Scientist: The target is an adenine-specific, site-specific DNA-methyltransferase from Leptogranulimonas caecicola, or possibly one domain of it: MADPIASKYVRRCLGAKELIGNKKRWCLWLVDAPESDLTASPILIERLSEVRAFRLKSKKVTTRKLSSRPQLFGEIRPIPTKYVCIPRHFSGNRDYFTASYITDGAIATDACFVLDDPDGYAFSVLTSSAFMYWQNTVGGRLKSDCRFASTLVWNTFPLPTTSNYQRLAVIEAGKEVRKARDSYTGESLDQLYDRQTFPLRTRLVQAHKQLDAAVLAVLGLRPDASEDEVSRRLVELYSQMA

The starting minibinder is: MSEKERVLEEFRERLKALLEALGLDEETKKRAMEAFDDFQEKMEEKYGGASEEFYDEFESFRVELLHILASAFLQ

In silico complex, binder last:
Amino acid sequence: MADPIASKYVRRCLGAKELIGNKKRWCLWLVDAPESDLTASPILIERLSEVRAFRLKSKKVTTRKLSSRPQLFGEIRPIPTKYVCIPRHFSGNRDYFTASYITDGAIATDACFVLDDPDGYAFSVLTSSAFMYWQNTVGGRLKSDCRFASTLVWNTFPLPTTSNYQRLAVIEAGKEVRKARDSYTGESLDQLYDRQTFPLRTRLVQAHKQLDAAVLAVLGLRPDASEDEVSRRLVELYSQMA
Amino acid sequence: MSEKERVLEEFRERLKALLEALGLDEETKKRAMEAFDDFQEKMEEKYGGASEEFYDEFESFRVELLHILASAFLQ
């Protein structure tokens, strides 16, 4: 039976594994729910009671303290309307980050990093080869369990001020990457970006070449700049902007 | 070799290659390698394996290392 109060708070939920053949996951997002809704819905009353009981039985002090606020996740964070969702753990055997651009109100769990991105510019930069080179420059790639260094790596990326034309070119190239991804029906990001099979995705390869060139132009580099040249430029820019 | 030890040794080799590719002076390269040696020793003493806390500290060290590398571009 439908619960119209509870249904107002159902959201698609994104963890790191949703992209690898997992079924969609749904959760209740109650951060903005008024007390009148929390006490009027039988489904919400039951669910909050279950969360409270679970937290009270935990051996962790911080989890037991959260039992008085069962409507809140253990880590409360704002979820922007448009954002990049980045798994905190992903395969290091990739030439690009496998991030998703979210606009449909889905919420990310604490297994993902969330980056506000109202126009898709951050998505475009994050999914470029220049950003992967920055990851390698700052700390290298870990092959068995690549951990995204969310606030440290992104916050240190030395992104210079762009002209409106340059910014639009980067955004439009990122849109083409997303369209190219969608053209390979039924394939997850893990399948698309597998290093062995990625070159077979000719539309996606071409979209990334255009994106990489647009980001390199923002950095003042030719589209054929080597990884070493890009890494040197990024460290130079970092020193000027720090 | 544990995962922690393998991760640290792989990073050491990448750091050597990065220092050469950036064309840094020998003093800056020495400072960077000494900073990593100190970090590696601390991680071997503090952690038995590749825990979440180990990776968090490793990320913080990478930022500290970036500041060393960037200093070569200041004057």
């Amino acid at each position: 039976m439908a619960d119209p109060i509870a249904s107002k708070y159902v959201r698609r939920c994104l963890g790191a594994k949703e992209l690898i053949g997992n079924k969609k996951r749904w959760c209740l997002w109650l951060v903005d729910a008024p007390e009148s809704d929390l006490t009027a819905s039988p489904i919400l009353i039951e669910r909050l009671s279950e969360v409270r009981a679970f937290r009270l039985k935990s051996k962790k002090v911080t989890t037991r303290k959260l039992s008085s606020r069962p409507q809140l996740f253990g880590e409360i964070r704002p979820i922007p309307t448009k954002y990049v969702c980045i798994p905190r753990h992903f395969s290091g055997n990739r030439d690009y980050f496998t991030a998703s651009y979210i606009t449909d109100g889905a919420i990310a769990t604490d297994a993902c990093f969330v980056l506000d991105d109202p126009d898709g510019y951050a998505f475009s930069v994050l999914t470029s080869s220049a950003f992967m080179y920055w990851q390698n420059t700052v700390g290298g790639r870990l092959k068995s369990d690549c951990r995204f260094a969310s606030t440290l790596v992104w916050n240190t990326f030395p992104l210079p001020t762009t002209s409106n034309y340059q910014r639009l070119a980067v955004i439009e190239a990122g849109k083409e990457v997303r369209k190219a991804r969608d053209s390979y029906t039924g394939e997850s990001l893990d399948q698309l970006y597998d290093r062995q099979t990625f070159p077979l995705r000719t539309r996606l390869v071409q979209a990334h070449k255009q994106l990489d060139a647009a980001v390199l132009a923002v950095l003042g580099l030719r589209p054929d700049a080597s990884e070493d040249e890009v890494s040197r430029r990024l460290v130079e820019l970092y020193s000027q902007m720090a | 070799m544990s995962e922690k030890e393998r991760v640290l040794e792989e990073f050491r080799e990448r750091l050597k290659a990065l220092l050469e590719a950036l064309g840094l002076d020998e003093e800056t390269k020495k400072r960077a390698m000494e900073a990593f040696d100190d970090f590696q020793e601390k991680m071997e003493e503090k952690y038995g394996g590749a825990s979440e806390e180990f990776y968090d500290e490793f990320e913080s060290f990478r930022v500290e290392l970036l500041h060393i590398l960037a200093s070569a571009f200041l004057q």

Colleague: All structures and outcomes here are computed rather than measured, with each effect drawn from comparing predicted interfaces.

Scientist: The first candidate has L18N and A21I in the binder's first helix. L18 rests on target T137, and A21 on target D228. What happens?

Colleague: It ranks better and becomes the reference. N18 hydrogen-bonds to the target's T137 backbone, while I21 stays on D228 and adds a backbone hydrogen bond with R232. Binder R14 loses target R141. An amide plausibly suits the available backbone, but either edit could be responsible.

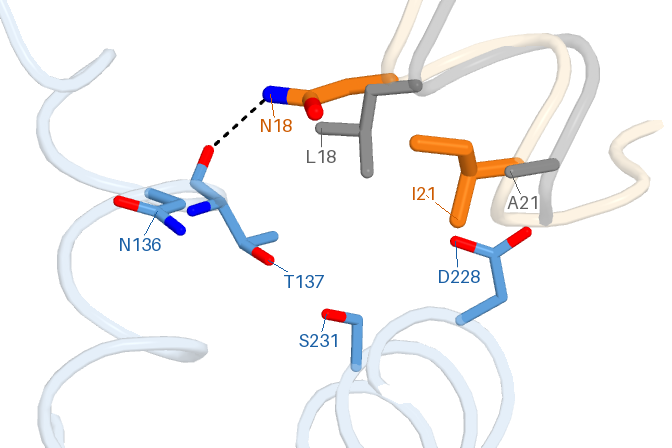
A21I and L18N near target N136, T137, D228 and S231, with old side chains gray, new ones orange and target residues blue. The close-ups each come from a single predicted structure, whose polar contacts are dashed; the text goes by what most predictions agree on, which may be fewer bonds.

Scientist: What about L66F with L74Q, in the third helix? L66 nestles among target W134, V138, T156 and Y238, and L74 touches target S239.

Colleague: That ranks far worse, with no reliable placement of the binder. Phenylalanine may be too bulky for the largely hydrophobic pocket, though Q74 could contribute.

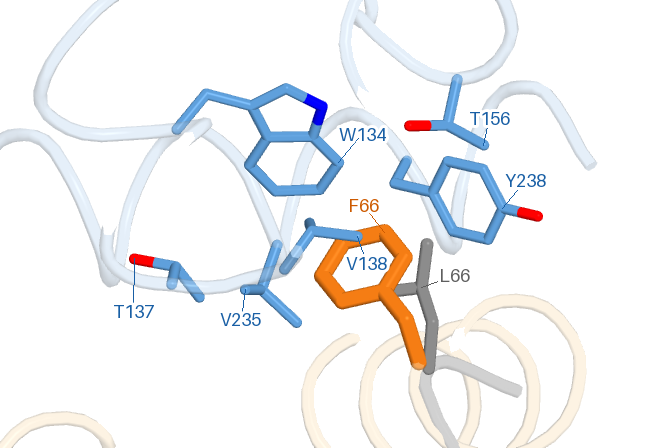
L66F laid onto the earlier design's pose, near target W134, V138, T156 and Y238.

Scientist: And F58V with L74Y? F58 only grazes target L142, while L74 sits on target S239.

Colleague: The pair ranks lower. V58 has no consistent target contact, and Y74 still meets S239. Such small contact changes don't explain the decline.

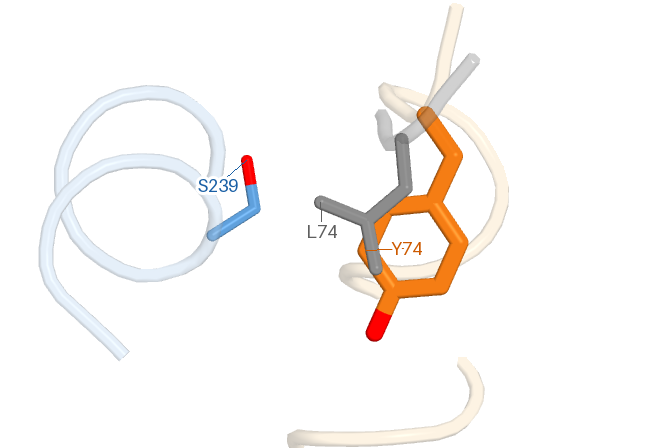
L74Y beside target S239.

Scientist: Suppose we take K4M and F11Y. K4 has no lasting hold on the target, and F11 lies against target G140.

Colleague: This is expected to enhance affinity, and both edits carry forward. M4 stays clear of the target, but Y11 meets its L142, as do binder E10 and F58. Binder V7 gains target D145. The helix may settle better against this loop, though neither edit is isolated.

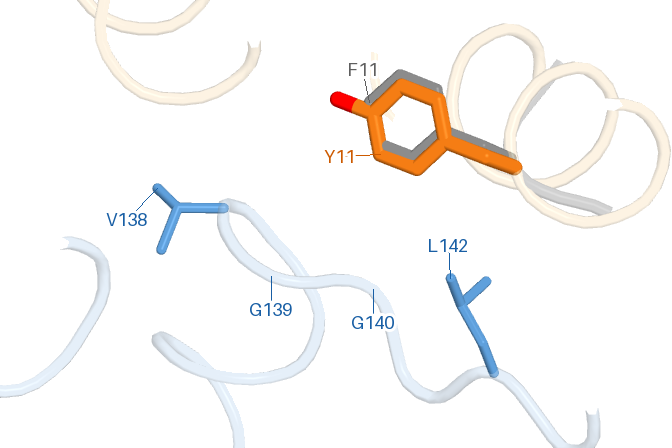
F11Y near target V138, G139, G140 and L142.

Scientist: How do E59T and F73L fare? E59 contacts target A149 and L152, hydrogen-bonding to the latter's backbone. F73 covers target V235 and E236.

Colleague: They rank worse. T59 loses the bond and only brushes that stretch, while L73 keeps just V235. Binder L22 also loses target S231. Both replacements probably lack reach.

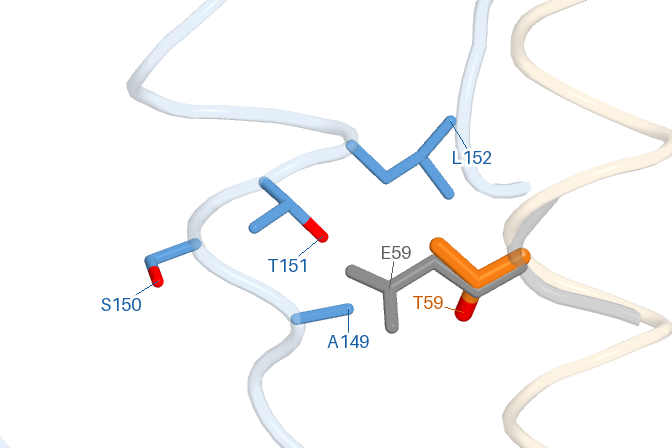
E59T near target A149, S150, T151 and L152.

Scientist: Consider L66K with L74F, replacing the leucines in the target's W134 pocket and on its S239.

Colleague: Predicted affinity falls sharply. K66 hydrogen-bonds to the target's W134 backbone and retains V138, but loses T156 and Y238. F74 stays on S239. One bond probably cannot repay lost packing and a charge in nonpolar surroundings.

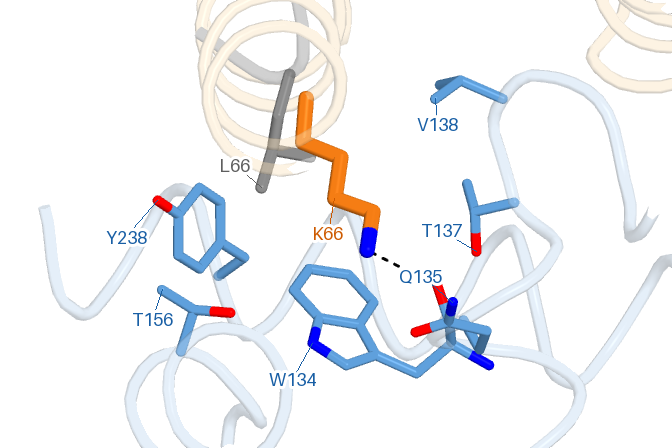
L66K near target W134, V138, T156 and Y238.

Scientist: What of V7I, R62Q and L74R together? On the target, V7 touches S144 and D145, R62 bonds to the G139 backbone and contacts L152, and L74 meets S239.

Colleague: This candidate ranks higher and is the new reference. I7 merely skims target L142, Q62 preserves the arginine's contacts, and R74 adds a hydrogen bond to the target's S239 backbone. Binder Y11 also bonds to the backbone of target V138. Those bonds may outweigh the packing lost around the loop, but the credit can't be divided.

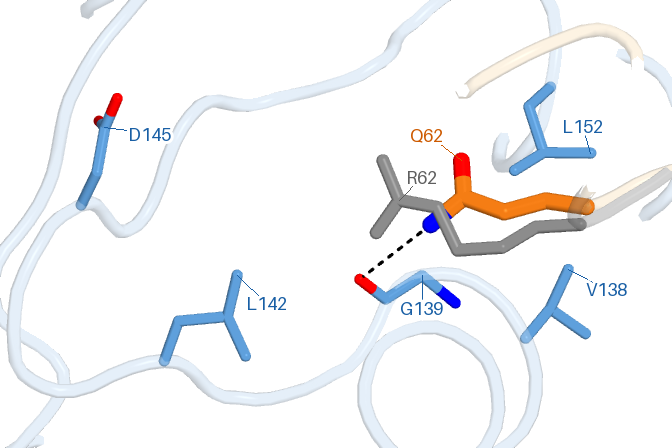
R62Q near target V138, G139, L142, D145 and L152.

Scientist: Next come I21H and F73N. I21 leans on target D228, and F73 on target V235 and E236.

Colleague: They rank much lower. H21 keeps D228 and has a backbone hydrogen bond with target R232, but N73 hardly reaches the target. Binder L22 loses target R232, and binder H67 stops packing against target Y238. Losing the ring's broad nonpolar face is a likely cause.

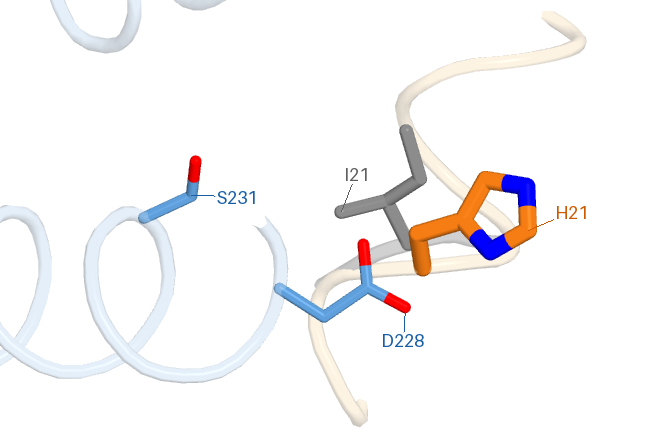
I21H near target D228 and S231.

Scientist: And Y11M with R74E? Y11 bonds to the target's V138 backbone and lies over G139 and G140. R74 bonds to its S239 backbone.

Colleague: That is expected to reduce affinity. Both bonds vanish, leaving M11 faintly touching target L142 and E74 faintly touching S239. Neither new side chain normally donates hydrogen bonds, which may explain it.

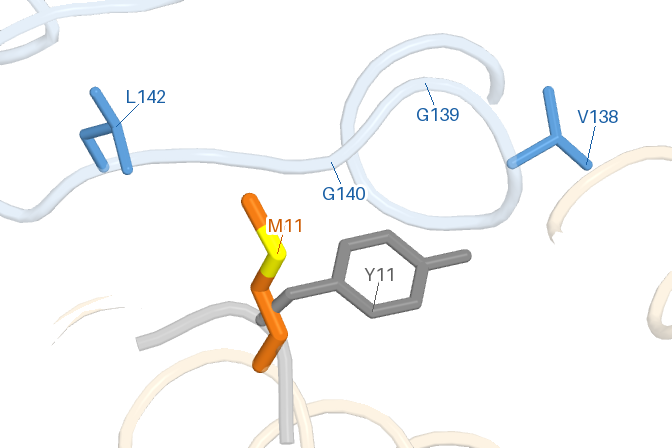
Y11M near target V138, G139, G140 and L142.

Scientist: What does L66M do alone, where leucine contacts target W134, V138, T156 and Y238?

Colleague: It ranks far worse, and the binder has no dependable pose. Methionine is hydrophobic and similar in size, so the pocket seems to need leucine's branched shape too.

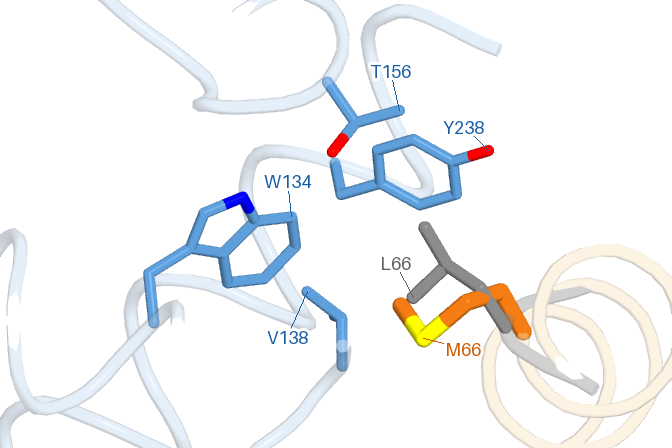
L66M near target W134, V138, T156 and Y238.

Scientist: Take R14H and L66E. R14 lightly touches target R141, and L66 fills that same pocket.

Colleague: Again the candidate ranks far lower, without a trustworthy pose. Burying a carboxylate is probably costly, and every replacement of L66 has fared badly. H14's part is unclear.

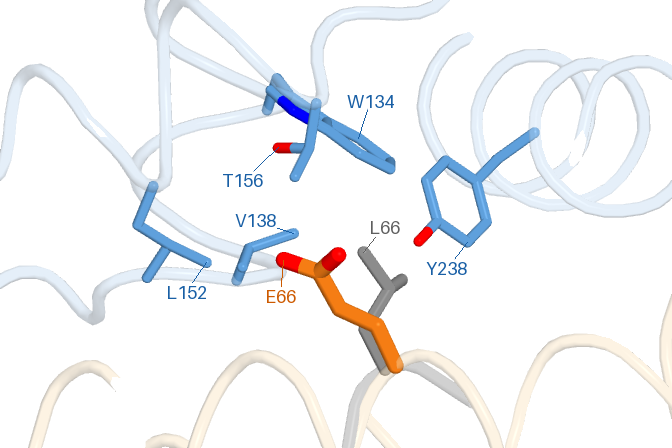
L66E laid onto the earlier design's pose, near target W134, V138, T156 and Y238.

Scientist: What about L22E with F73N? L22 lies along target S231, R232 and V235, and F73 against target V235 and E236.

Colleague: A large drop in affinity is expected, and the binding position becomes uncertain. Both edits strip nonpolar cover from target V235, the likely problem. L22E would also put a negative charge near an acidic stretch of the target.

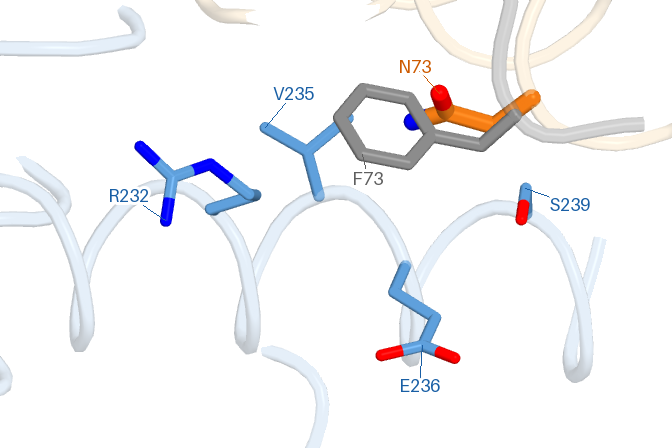
F73N near target R232, V235, E236 and S239.

Scientist: And E10R with A70P? E10 contacts target K143 and hydrogen-bonds to its backbone. A70 sits against target Y238 and S239.

Colleague: These rank much worse, with no convincing pose. Proline likely disrupts the binder's third helix, and arginine may be repelled by the target's lysine. The effects can't be separated.

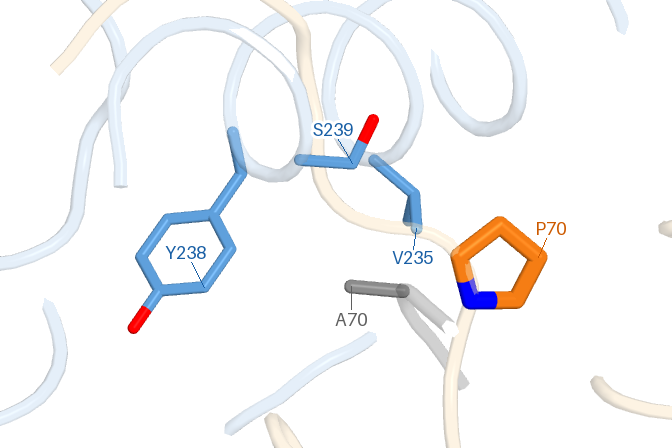
A70P laid onto the earlier design's pose, near target V235, Y238 and S239.

Scientist: How about I7V, E10D and G49D? I7 skims target L142, E10 bonds to the target's K143 backbone, and G49, in a binder loop, has no regular target contact.

Colleague: The candidate ranks about level, so the reference stays. V7 and D49 make no consistent contact, and the shorter D10 touches K143 without the bond. Binder E59 also loses its bond to target L152. These contacts appear dispensable.

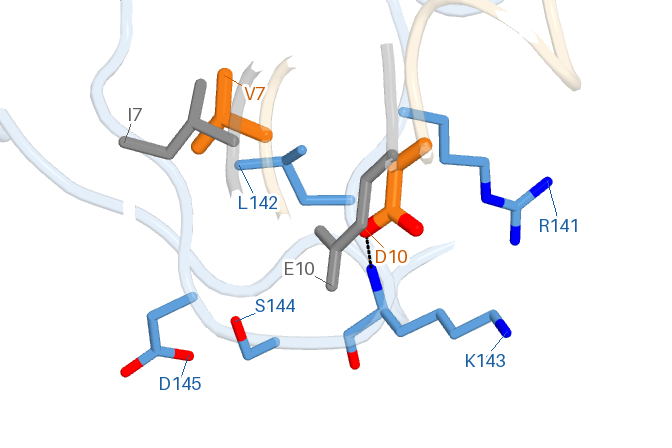
E10D and I7V near the target's R141 to D145 loop.

Scientist: What does L69Y do? L69 only just reaches target V235.

Colleague: It is expected to enhance affinity and joins the reference. Y69 packs against target T137. Binder R14 gains target N136 and G140, and binder F73 gains target R232, although E59's bond to target L152 goes. The larger ring probably fills space that leucine left open.

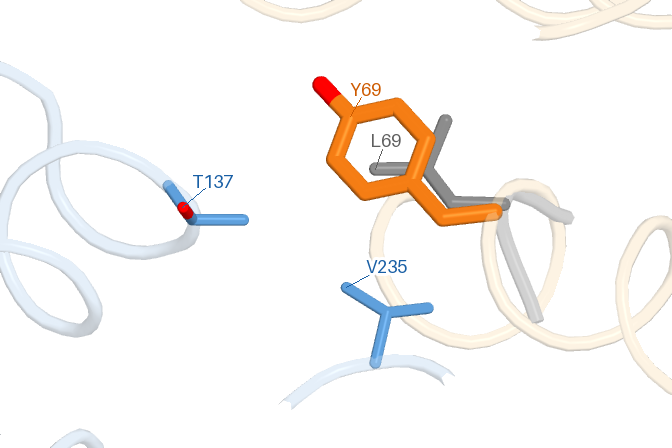
L69Y near target T137 and V235.

Scientist: And E10Q with H67N? E10 has its backbone bond to target K143, while H67 both hydrogen-bonds to target Y238 and packs against it.

Colleague: The ranking is essentially unchanged, and neither edit is kept. Q10 touches K143 without the bond. N67 loses the packing but still bonds to Y238, so an amide may suffice there.

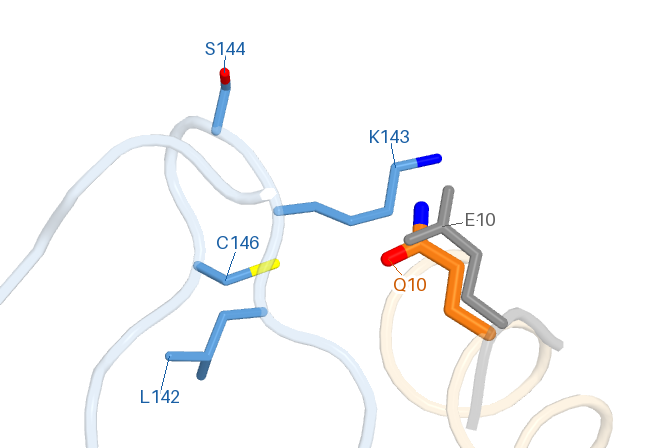
E10Q near target L142, K143, S144 and C146.

Scientist: What about E10Q alone, at that same contact with target K143?

Colleague: It too ranks about the same, and the reference stands. Q10 keeps the contact and drops the bond, suggesting that neither that bond nor the negative charge matters much.

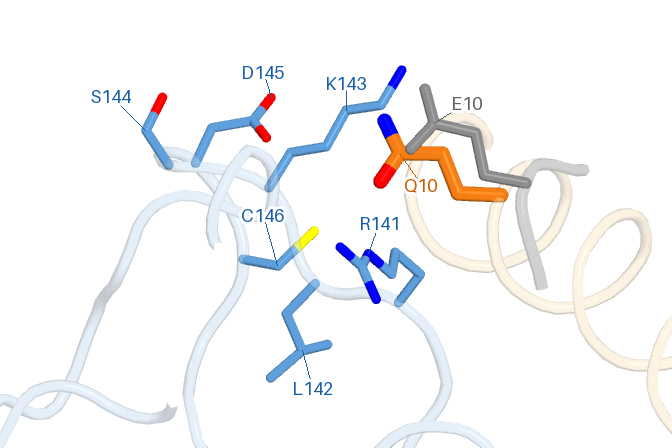
E10Q near the target's R141 to C146 loop.

Scientist: Which design is best overall, then?

Colleague: The reference carrying K4M, V7I, F11Y, L18N, A21I, R62Q, L69Y and L74R. It ranks far better than the start, with a confidently predicted interface: MSEMERILEEYRERLKANLEILGLDEETKKRAMEAFDDFQEKMEEKYGGASEEFYDEFESFQVELLHIYASAFRQ

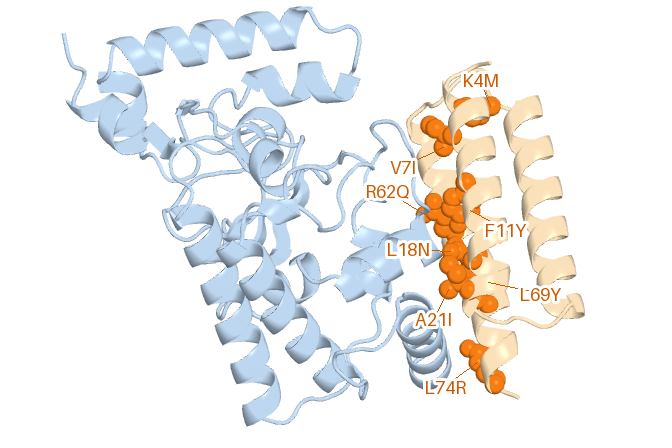
The final complex, with the target pale blue, the binder pale orange and side chains that differ from the start as orange spheres.

Scientist: What does this target want from a binder?

Colleague: Above all, the predictions favor leucine at binder position 66, among target W134, V138, T156 and Y238. They also favor nonpolar L22 and aromatic F73 over target V235, and tyrosine at 69 against target T137.

Around that core, they favor hydrogen-bond donors facing the target's backbone, with Y11 at V138 and N18 at N136 and T137, though those edits came with others. Binder 67 seems to need only a polar partner for target Y238. Binder R14 and E52 form salt bridges with target E227 and R147, whose value is not isolated. Position 10 tolerates glutamate, aspartate or glutamine.

The predictions argue against replacing L66, even with methionine. Less directly, they discourage shrinking F73 or E59, making 22 or 73 polar, and putting proline at 70.